# Shaping a nanobody against a bacterial phosphoserine phosphatase

The starting design was a 123-residue nanobody (VHH), modelled with all three of its binding loops, the CDRs, against a mostly helical face of a bacterial phosphoserine phosphatase.

Target sequence: MNRAILFDCDSTLSTIEGIDVLAEQAGVVDQVVPLTTAAMDGRLKLEDAYAARLDLIRPDAAAIEALGQRYIDTRVEGACKAVAALRALGWQVHVVSGGIRQAVLALARHLGVPDERVHAVDLQFDAAGAYAGFDRSSPLARSGGKAEVCRVVLGEVDSVVMVGDGITDLEAGDAGATVIGFGGVVRRDIVARRAHHFIDRADLREVVKLVATPEEFDRVDLLLR

Starting nanobody: QLQLVESGGGLVQPGGSLRLSCEASGFISDLLIMGWYRQAPGKQRELVAFIVSEDYLDYADSVKGRFTISRDNAKNTVYLQMNSLRPEDTAIYYCAKNAAVGFDLPPPPNTYWGKGTPVTVSS

Backbone model:
């Protein structure tokens, strides 16, 4: 009866990867890439890579505010309409991201997702707005974090759908979510093969087509136009 | 006040050993990416070793098998154990916070440098 849908932010609700944008602005892309690669190769724990990349970038509060606007400006086609339609159908809509919560919140609010349903990693800033750390207790700063959030949401609702482009989104399937792979921004063959459903088009309204019955789809047709 | 203070340098005969220490103070973050660089007279500063974690560290080919990088997070200190020292190891050794994590990369723009500790290996 109660249904939740969880959206990844980077390369799903928006076309960008927030950490990469920040790394480019800080002039440290060449240093960030090896850390990401080491984490993907298992030579570095994801939580250590998360910490190391932020220590290189040291994004200030102003950079995070600007990133929030950048997320809005680069939102994927149909994101607003899809979220509006899903809410009209009674879906509990969440955002679940390993990204920086203060920036993800800007896009989520623009889409009509309440703050308490935005799961991401909070940064800390000092009184001058300088980078002062991140929430090290967040499951989303470490391996398995999206699956952990999915399990928490499944304790509150009857079913969960996870929409995302990456391997971490597939891991929500292990927690009991139905996984819709989103290949509209970045197409990953492993996601296309292993997700329960897969979208090749760069339009998030395709999610509504997959999860709505024909009757439900007719009810929200005007919202999707 | 951010500081990196190196110690343990000095004069040593070939084949000898030295242990360099780098104590960090004033940093609010963990010592996540740390490294040792060296600069011989007339040469460019080069990365000798870096450490990101116990499972992610590496050494320049010229020192591999002879040098060991390690750290003690409780003391905010990074070490370089240098064994089987050779005259070509003679240089000023610099501790660095936010070192490069690759030997073909320049130091990141936000690298913090120590003042250096001289090491002389006399033949």
């Amino acid at each position: 009866m109660n249904r939740a849908i969880l959206f990844d932010c980077d390369s799903t609700l928006s076309t960008i990867e927030g950490i990469d944008v920040l790394a480019e602005q800080a002039g440290v892309v060449d240093q960030v890439v090896p850390l990401t690669t080491a984490a993907m190769d298992g030579r570095l724990k994801l939580e250590d890579a998360y910490a190391a990349r932020l220590d290189l970038i040291r994004p200030d509060a102003a950079a995070i505010e600007a990133l929030g606007q950048r997320y809005i400006d680069t939102r994927v086609e149909g994101a607003c309409k899809a979220v509006a339609a899903l809410r009209a159908l009674g879906w509990q809509v969440h955002v679940v991201s390993g990204g920086i919560r203060q920036a993800v919140l800007a896009l989520a609010r623009h889409l009509g997702v309440p703050d308490e349903r935005v799961h991401a990693v909070d940064l800390q800033f000092d009184a001058a707005g300088a980078y002062a750390g991140f929430d090290r207790s967040s499951p989303l700063a470490r391996s398995g974090g999206k699956a952990e959030v999915c399990r928490v949401v499944l304790g509150e609702v009857d079913s969960v759908v996870m929409v995302g482009d990456g391997i971490t989104d597939l891991e929500a399937g292990d927690a009991g979510a139905t996984v819709i792979g989103f290949g509209g921004v970045v197409r990953r063959d492993i996601v296309a093969r292993r997700a329960h459903h897969f979208i090749d088009r760069a339009d998030l309204r395709e999610v509504v087509k997959l999860v709505a019955t024909p009757e439900e789809f007719d009810r929200v047709d005007l919202l999707l136009r | 006040q951010l500081q990196l203070v190196e110690s343990g340098g000095g004069l040593v005969q070939p084949g000898g050993s030295l242990r360099l220490s780098c104590e960090a103070s004033g940093f609010i973050s963990d010592l996540l990416i740390m490294g040792w660089y060296r600069q011989a007279p007339g040469k460019q500063r080069e990365l000798v070793a870096f450490i990101v974690s116990e499972d992610y560290l590496d050494y320049a080919d010229s020192v591999k098998g002879r040098f060991t990088i390690s750290r003690d997070n409780a003391k905010n200190t990074v070490y370089l154990q240098m064994n089987s020292l050779r005259p070509e190891d003679t240089a000023i050794y610099y501790c660095a916070k936010n070192a490069a994590v690759g030997f073909d990369l320049p130091p990141p723009p936000n690298t913090y440098w120590g003042k250096g500790t001289p090491v002389t290996v006399s033949s």

Every structure here, and every verdict on whether binding rose, fell or held, came from computation rather than measurement. Residues are numbered sequentially along each chain, not by an antibody scheme.

The centre of the interface was hydrophobic. In CDR1, Leu32 rested on target Ala51, and Ile33 on target Ala52 and Leu56. In CDR2, Val52 and Tyr56 covered target Leu35 and Leu44, while Val101 of CDR3 also met Leu35. Polar contacts added to this core: binder Asp30 formed a salt bridge with target Arg136, and target Asp55 made a salt bridge with binder Lys97 and a hydrogen bond with binder Ser29.

## The hydrophobic centre and the CDR3 flank

The first mutant, Val101 to Gln with Asn110 to Trp, was checked in silico and looked like a downgrade from the start. In CDR3, Val101 had lain against target Leu35, and Asn110 had hydrogen-bonded to the backbone of target Leu56. The mutant had no reliable pose, so any explanation was an inference: glutamine would bring a polar group to a greasy spot, and tryptophan would be a bulky substitute for a small amide.

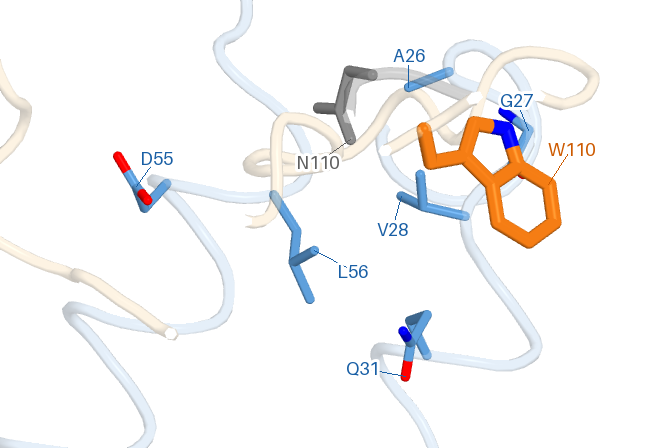
Asn110 to Trp, overlaid on the earlier pose near target Gln31, Asp55 and Leu56, with the old side chain gray, the new one orange and target residues blue. Only one of the repeated predictions is pictured each time, with dashes for its possible hydrogen bonds; the text goes by what most predictions agree on, which may be fewer bonds.

Predicted affinity following Val52 to Ile, Ala99 to Pro and Leu105 to Gly decreased relative to the running best, still the starting design. Binder Val52 had sat between target Leu35 and Leu44, Leu105 had leaned on target Asp30, and Ala99 had no lasting contact. The mutant could not be placed with confidence. Crowding at position 52, a lost side chain at 105 or a reshaped CDR3 could each have been responsible.

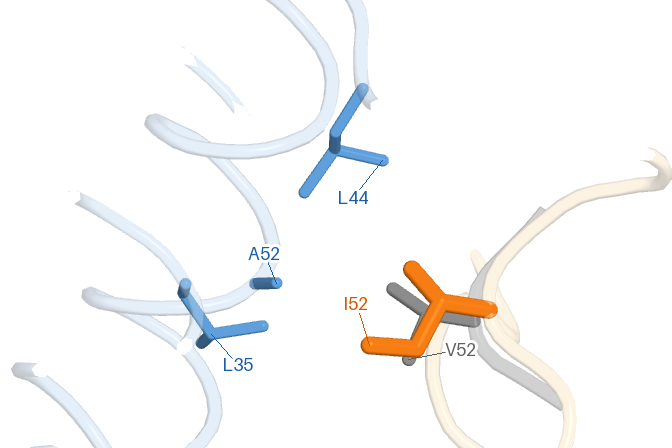
Val52 to Ile beside target Leu35, Leu44 and Ala52.

With Leu32 to Ile, Ser53 to Tyr and Ala99 to Asp, one mutation in each CDR, modelled binding went down. Binder Leu32 had touched target Ala51, while Ser53 only grazed target Leu44 and Asp48. No dependable pose emerged. Tyrosine may have been too large for its space, or the added negative charge unwelcome on a face with several aspartates.

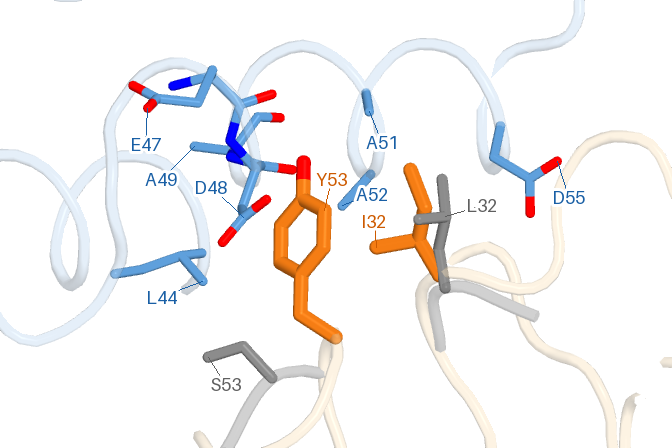
Ser53 to Tyr and Leu32 to Ile, overlaid on the earlier pose near target Leu44, Asp48, Ala51 and Asp55.

Tested in silico, Tyr56 to Ile with Asn110 to Leu looked like a step down. The CDR2 tyrosine had spread across target Leu35, Ala38 and Leu44, a span that isoleucine would struggle to match. Leucine at 110 had no side-chain group able to hydrogen-bond to the backbone of target Leu56. Either loss was plausible, but the mutant's placement was too uncertain to tell.

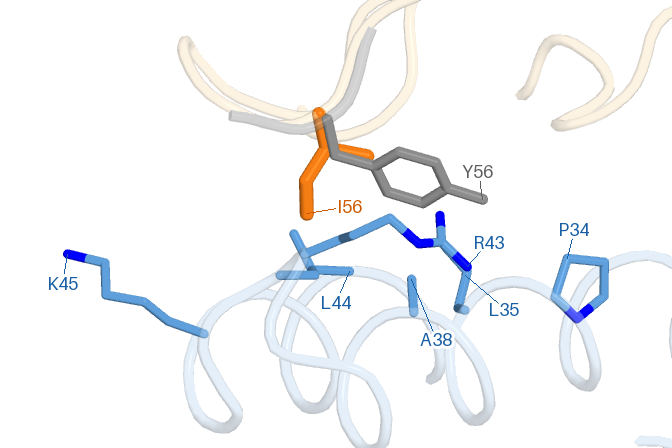
Tyr56 to Ile, overlaid on the earlier pose near target Leu35, Ala38 and Leu44.

Computed affinity after Pro108 to Gln and Pro109 to Ser fell below that of the running best. In CDR3, Pro108 had nestled against target Gln31 and Leu56, and Pro109 had brushed target Gly27 and Val28. Proline restricts the backbone, so removing both may have loosened the loop, although there was no trustworthy pose to confirm it.

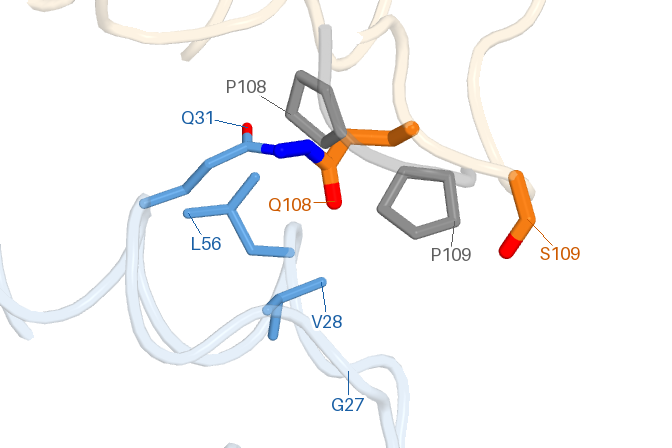
Pro108 to Gln and Pro109 to Ser near target Gly27, Val28, Gln31 and Leu56.

## The charged edges of the site

With Ile28 to Tyr and Lys97 to Ile, predicted binding stayed about where it was. In CDR1, Ile28 had lacked a steady partner, whereas tyrosine reached target Ala132. Replacing Lys97 removed the salt bridge to target Asp55, but also a positive charge close to target Arg58. Binder Asn98 gained a hydrogen bond to the backbone of target Asp55, and binder Asp30 settled against target Arg136. Gains and losses may have cancelled, and neither mutation was kept.

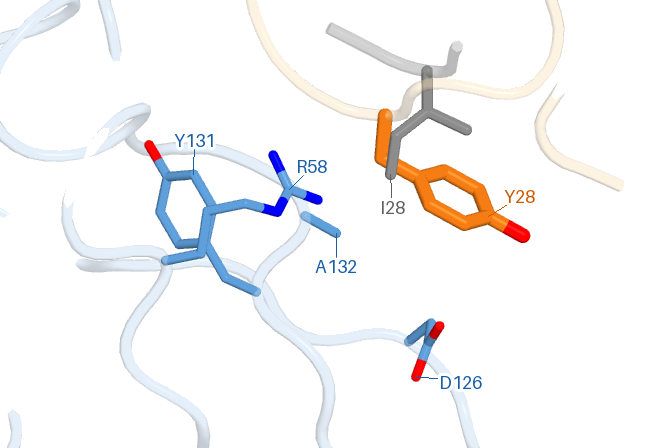
Ile28 to Tyr near target Arg58, Tyr131 and Ala132.

An in silico check of binder Asp55 to Trp with Asn98 to Met pointed to a weaker binder. Both original residues had made only glancing contact, the CDR2 aspartate with target Arg43 and the CDR3 asparagine with target Asp55 and Leu56. The mutant gave no convincing pose, and such faint contacts did little to explain the result.

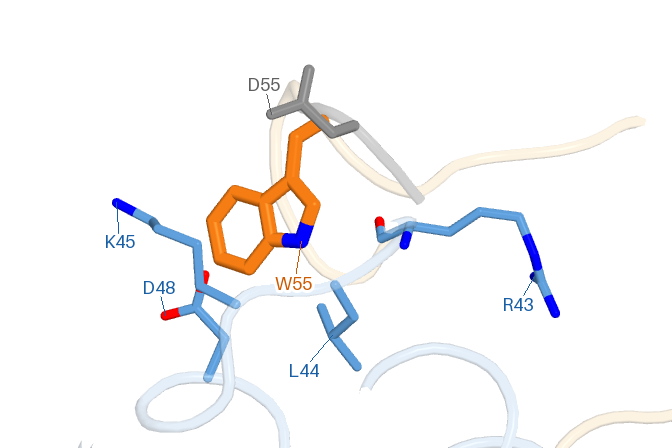
Binder Asp55 to Trp, overlaid on the earlier pose near target Arg43, Lys45 and Asp48.

Predicted affinity following Ile28 to Val and Ser53 to Val increased over the running best. Position 28 still made no steady contact, but Val53 pressed against target Asp48, which serine had only skimmed. Binder Tyr56 traded its contact with target Leu35 for packing and a hydrogen bond with target Arg43, and binder Lys97 no longer sat close to target Arg58. A better seated CDR2 was a possible cause, though neither mutation was tested alone. Both were carried forward.

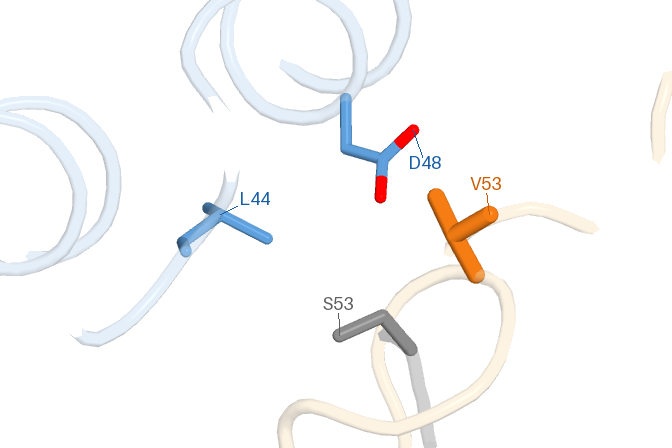
Ser53 to Val beside target Leu44 and Asp48.

## The loops over target Gln31, Pro34 and Ala51

With Leu32 to Ile and Gly102 to Arg, modelled binding went up. Binder Ile32 kept leucine's contacts with target Ala51 and Asp55 and added Ala52. In CDR3, Arg102 lay against target Pro34, where glycine had made no lasting contact; arginine's long carbon stem can pack even without a salt bridge. Binder Leu105 again met target Asp30, while Val52 lost target Leu35 and Lys97 returned to the vicinity of target Arg58. The added packing may have outweighed those costs, and this mutant became the running best.

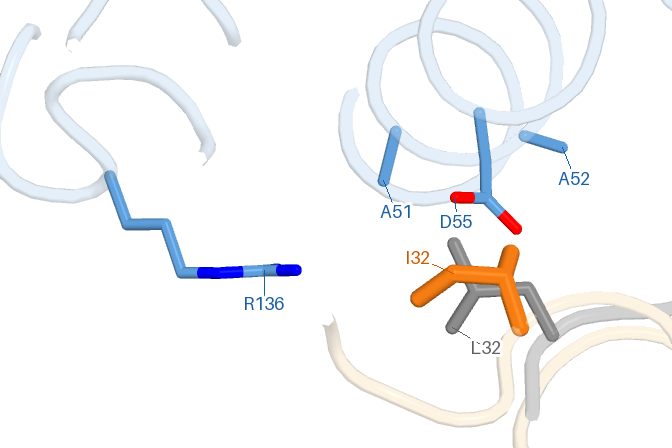
Leu32 to Ile near target Ala51, Ala52 and Asp55.

Ala100 to Pro, checked alone in silico, looked like an upgrade. Both residues made only marginal contact with target Gln31, so contacts did not explain the gain. Proline may have held CDR3 nearer its bound shape, reducing the flexibility given up on binding. The mutation was kept.

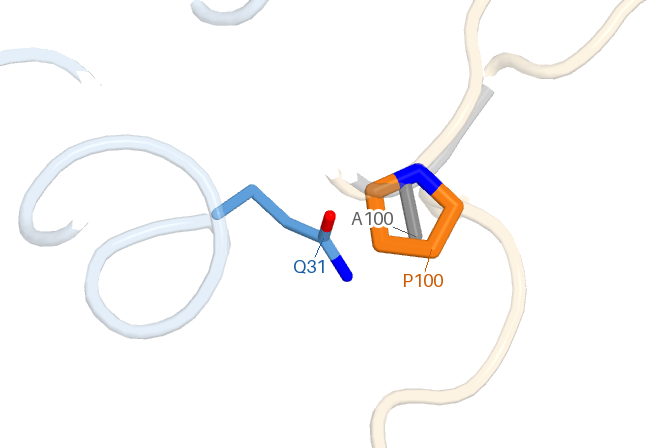
Ala100 to Pro beside target Gln31.

Computed affinity after Ser29 to Gly, Ile32 to Leu and Val53 to Ser rose above that of the running best. Binder Ser29 had already lost its initial hydrogen bond, and glycine made no steady contact either. The other mutations restored starting residues: Leu32 gave up target Ala52, and Ser53 stayed against target Asp48.

Elsewhere, binder Phe27 came to rest on target Arg58, Val52 regained target Leu35, and the backbone of Val101 hydrogen-bonded to target Gln31. Binder Tyr56 let go of target Arg43, and binder Asp55 was no longer near the like charge of target Asp48. Glycine may have let CDR1 resettle, but the reversions could also have contributed. All three were carried forward, a reminder that mutations accepted in a group need not each be useful.

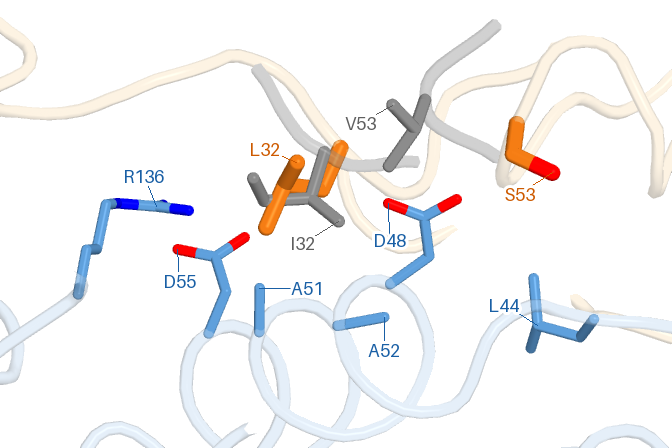
Ile32 to Leu and Val53 to Ser near target Asp48, Ala51, Ala52 and Asp55.

## Side-chain packing across the three CDRs

With Phe27 to Asp and Leu105 to Asn, predicted binding went down sharply. In CDR1, aspartate lost the contact that the phenylalanine ring had made with target Arg58, and formed no salt bridge despite the opposite charges. Binder Asn105 only brushed target Asp30 and Gln31. New contacts appeared, including a hydrogen bond from binder Ser53 to the backbone of target Arg43, but Tyr56 lost its packing with target Leu44 and Val101 with target Gln31. Nonpolar bulk seemed to matter at one or both mutated positions, even beside charged partners.

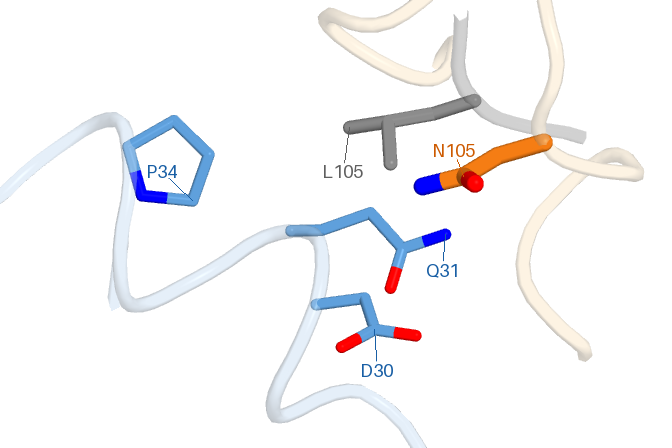
Leu105 to Asn near target Asp30, Gln31 and Pro34.

Assessed in silico, Val52 to Ile with Leu105 to Arg looked like a large downgrade. Binder Val52 had fitted against target Leu35 and Leu44, and Leu105 against target Asp30. Arginine could in principle pair with that aspartate, but no credible pose was found. Both mutants carrying Ile52 had also replaced Leu105, so the effects of the two positions could not be separated.

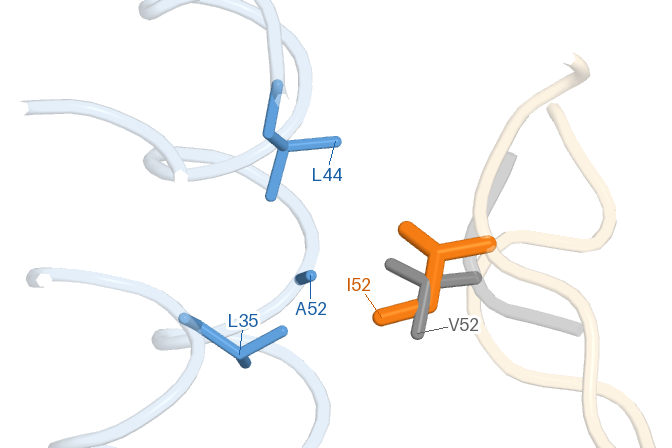
Val52 to Ile among target Leu35, Leu44 and Ala52.

Predicted affinity following Gly29 to Ser, Leu32 to Pro and Arg102 to Asn dropped far below that of the running best. Binder Ser29 found no steady partner, and Asn102 lost target Pro34. Pro32 touched target Ala51, Ala52 and Asp55, much as isoleucine had, but may have strained the CDR1 backbone. Although binder Pro108 gained packing with target Leu56, Phe27 left target Arg58, Val52 left target Leu35, and Val101 lost its hydrogen bond to target Gln31. These scattered losses suggested a shift in how the whole nanobody sat.

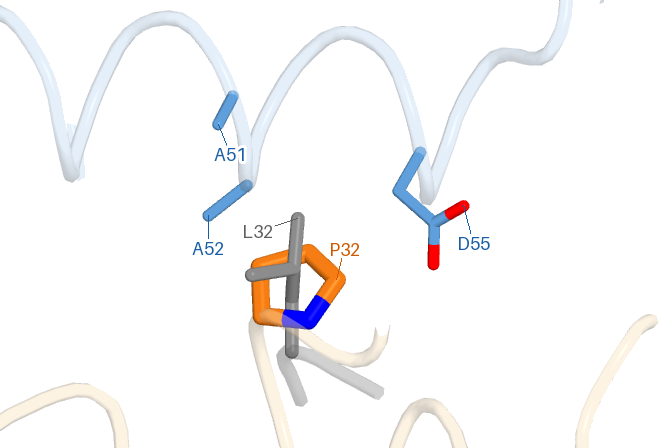
Leu32 to Pro near target Ala51, Ala52 and Asp55.

## The whole interface

The best design overall was the one reached with Ser29 to Gly and the two reversions. It differed from the start by Ile28 to Val, Ser29 to Gly, Ala100 to Pro and Gly102 to Arg. It was predicted to bind far better than the start, with a confidently modelled interface.

Final nanobody: QLQLVESGGGLVQPGGSLRLSCEASGFVGDLLIMGWYRQAPGKQRELVAFIVSEDYLDYADSVKGRFTISRDNAKNTVYLQMNSLRPEDTAIYYCAKNAPVRFDLPPPPNTYWGKGTPVTVSS

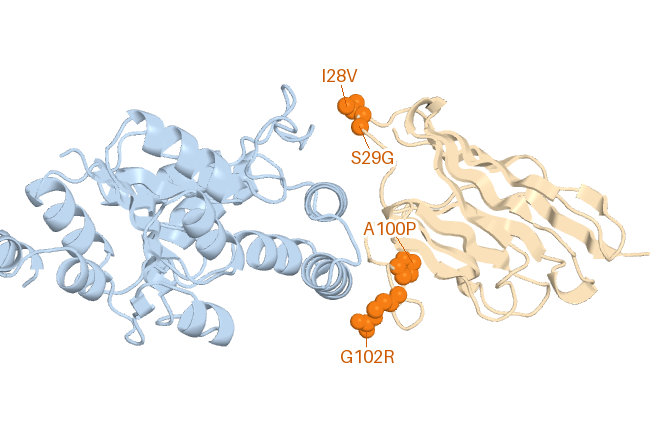
The final complex, with the target pale blue, the binder pale orange and the side chains that differ from the start as orange spheres.

The predictions favored a binder that covered the target's hydrophobic centre with well-fitted nonpolar side chains: Leu32 and Ile33 over target Ala51, Ala52 and Leu56, and Val52, Tyr56 and Val101 over target Leu35, Ala38 and Leu44. Isoleucine also served at position 32, and a small serine or valine at 53. At the edges, they favored side chains large enough to pack, with Phe27 on target Arg58, Arg102 on target Pro34 and Leu105 on target Asp30.

The preferred design kept salt bridges from binder Asp30 to target Arg136 and from Lys97 to target Asp55, though the lysine was replaceable in one paired mutant. Its proline-rich CDR3 offered backbone hydrogen bonds from Val101 and Pro106 to target Gln31, while Asn110 bonded to the backbone of target Leu56.

The predictions argued against trading packing residues for polar ones or glycine, putting bulky rings at binder positions 53, 55 or 110, removing Pro108 and Pro109, and placing proline at 32. These cautions all came from combined mutations; only the predicted benefit of Pro100 was shown in isolation.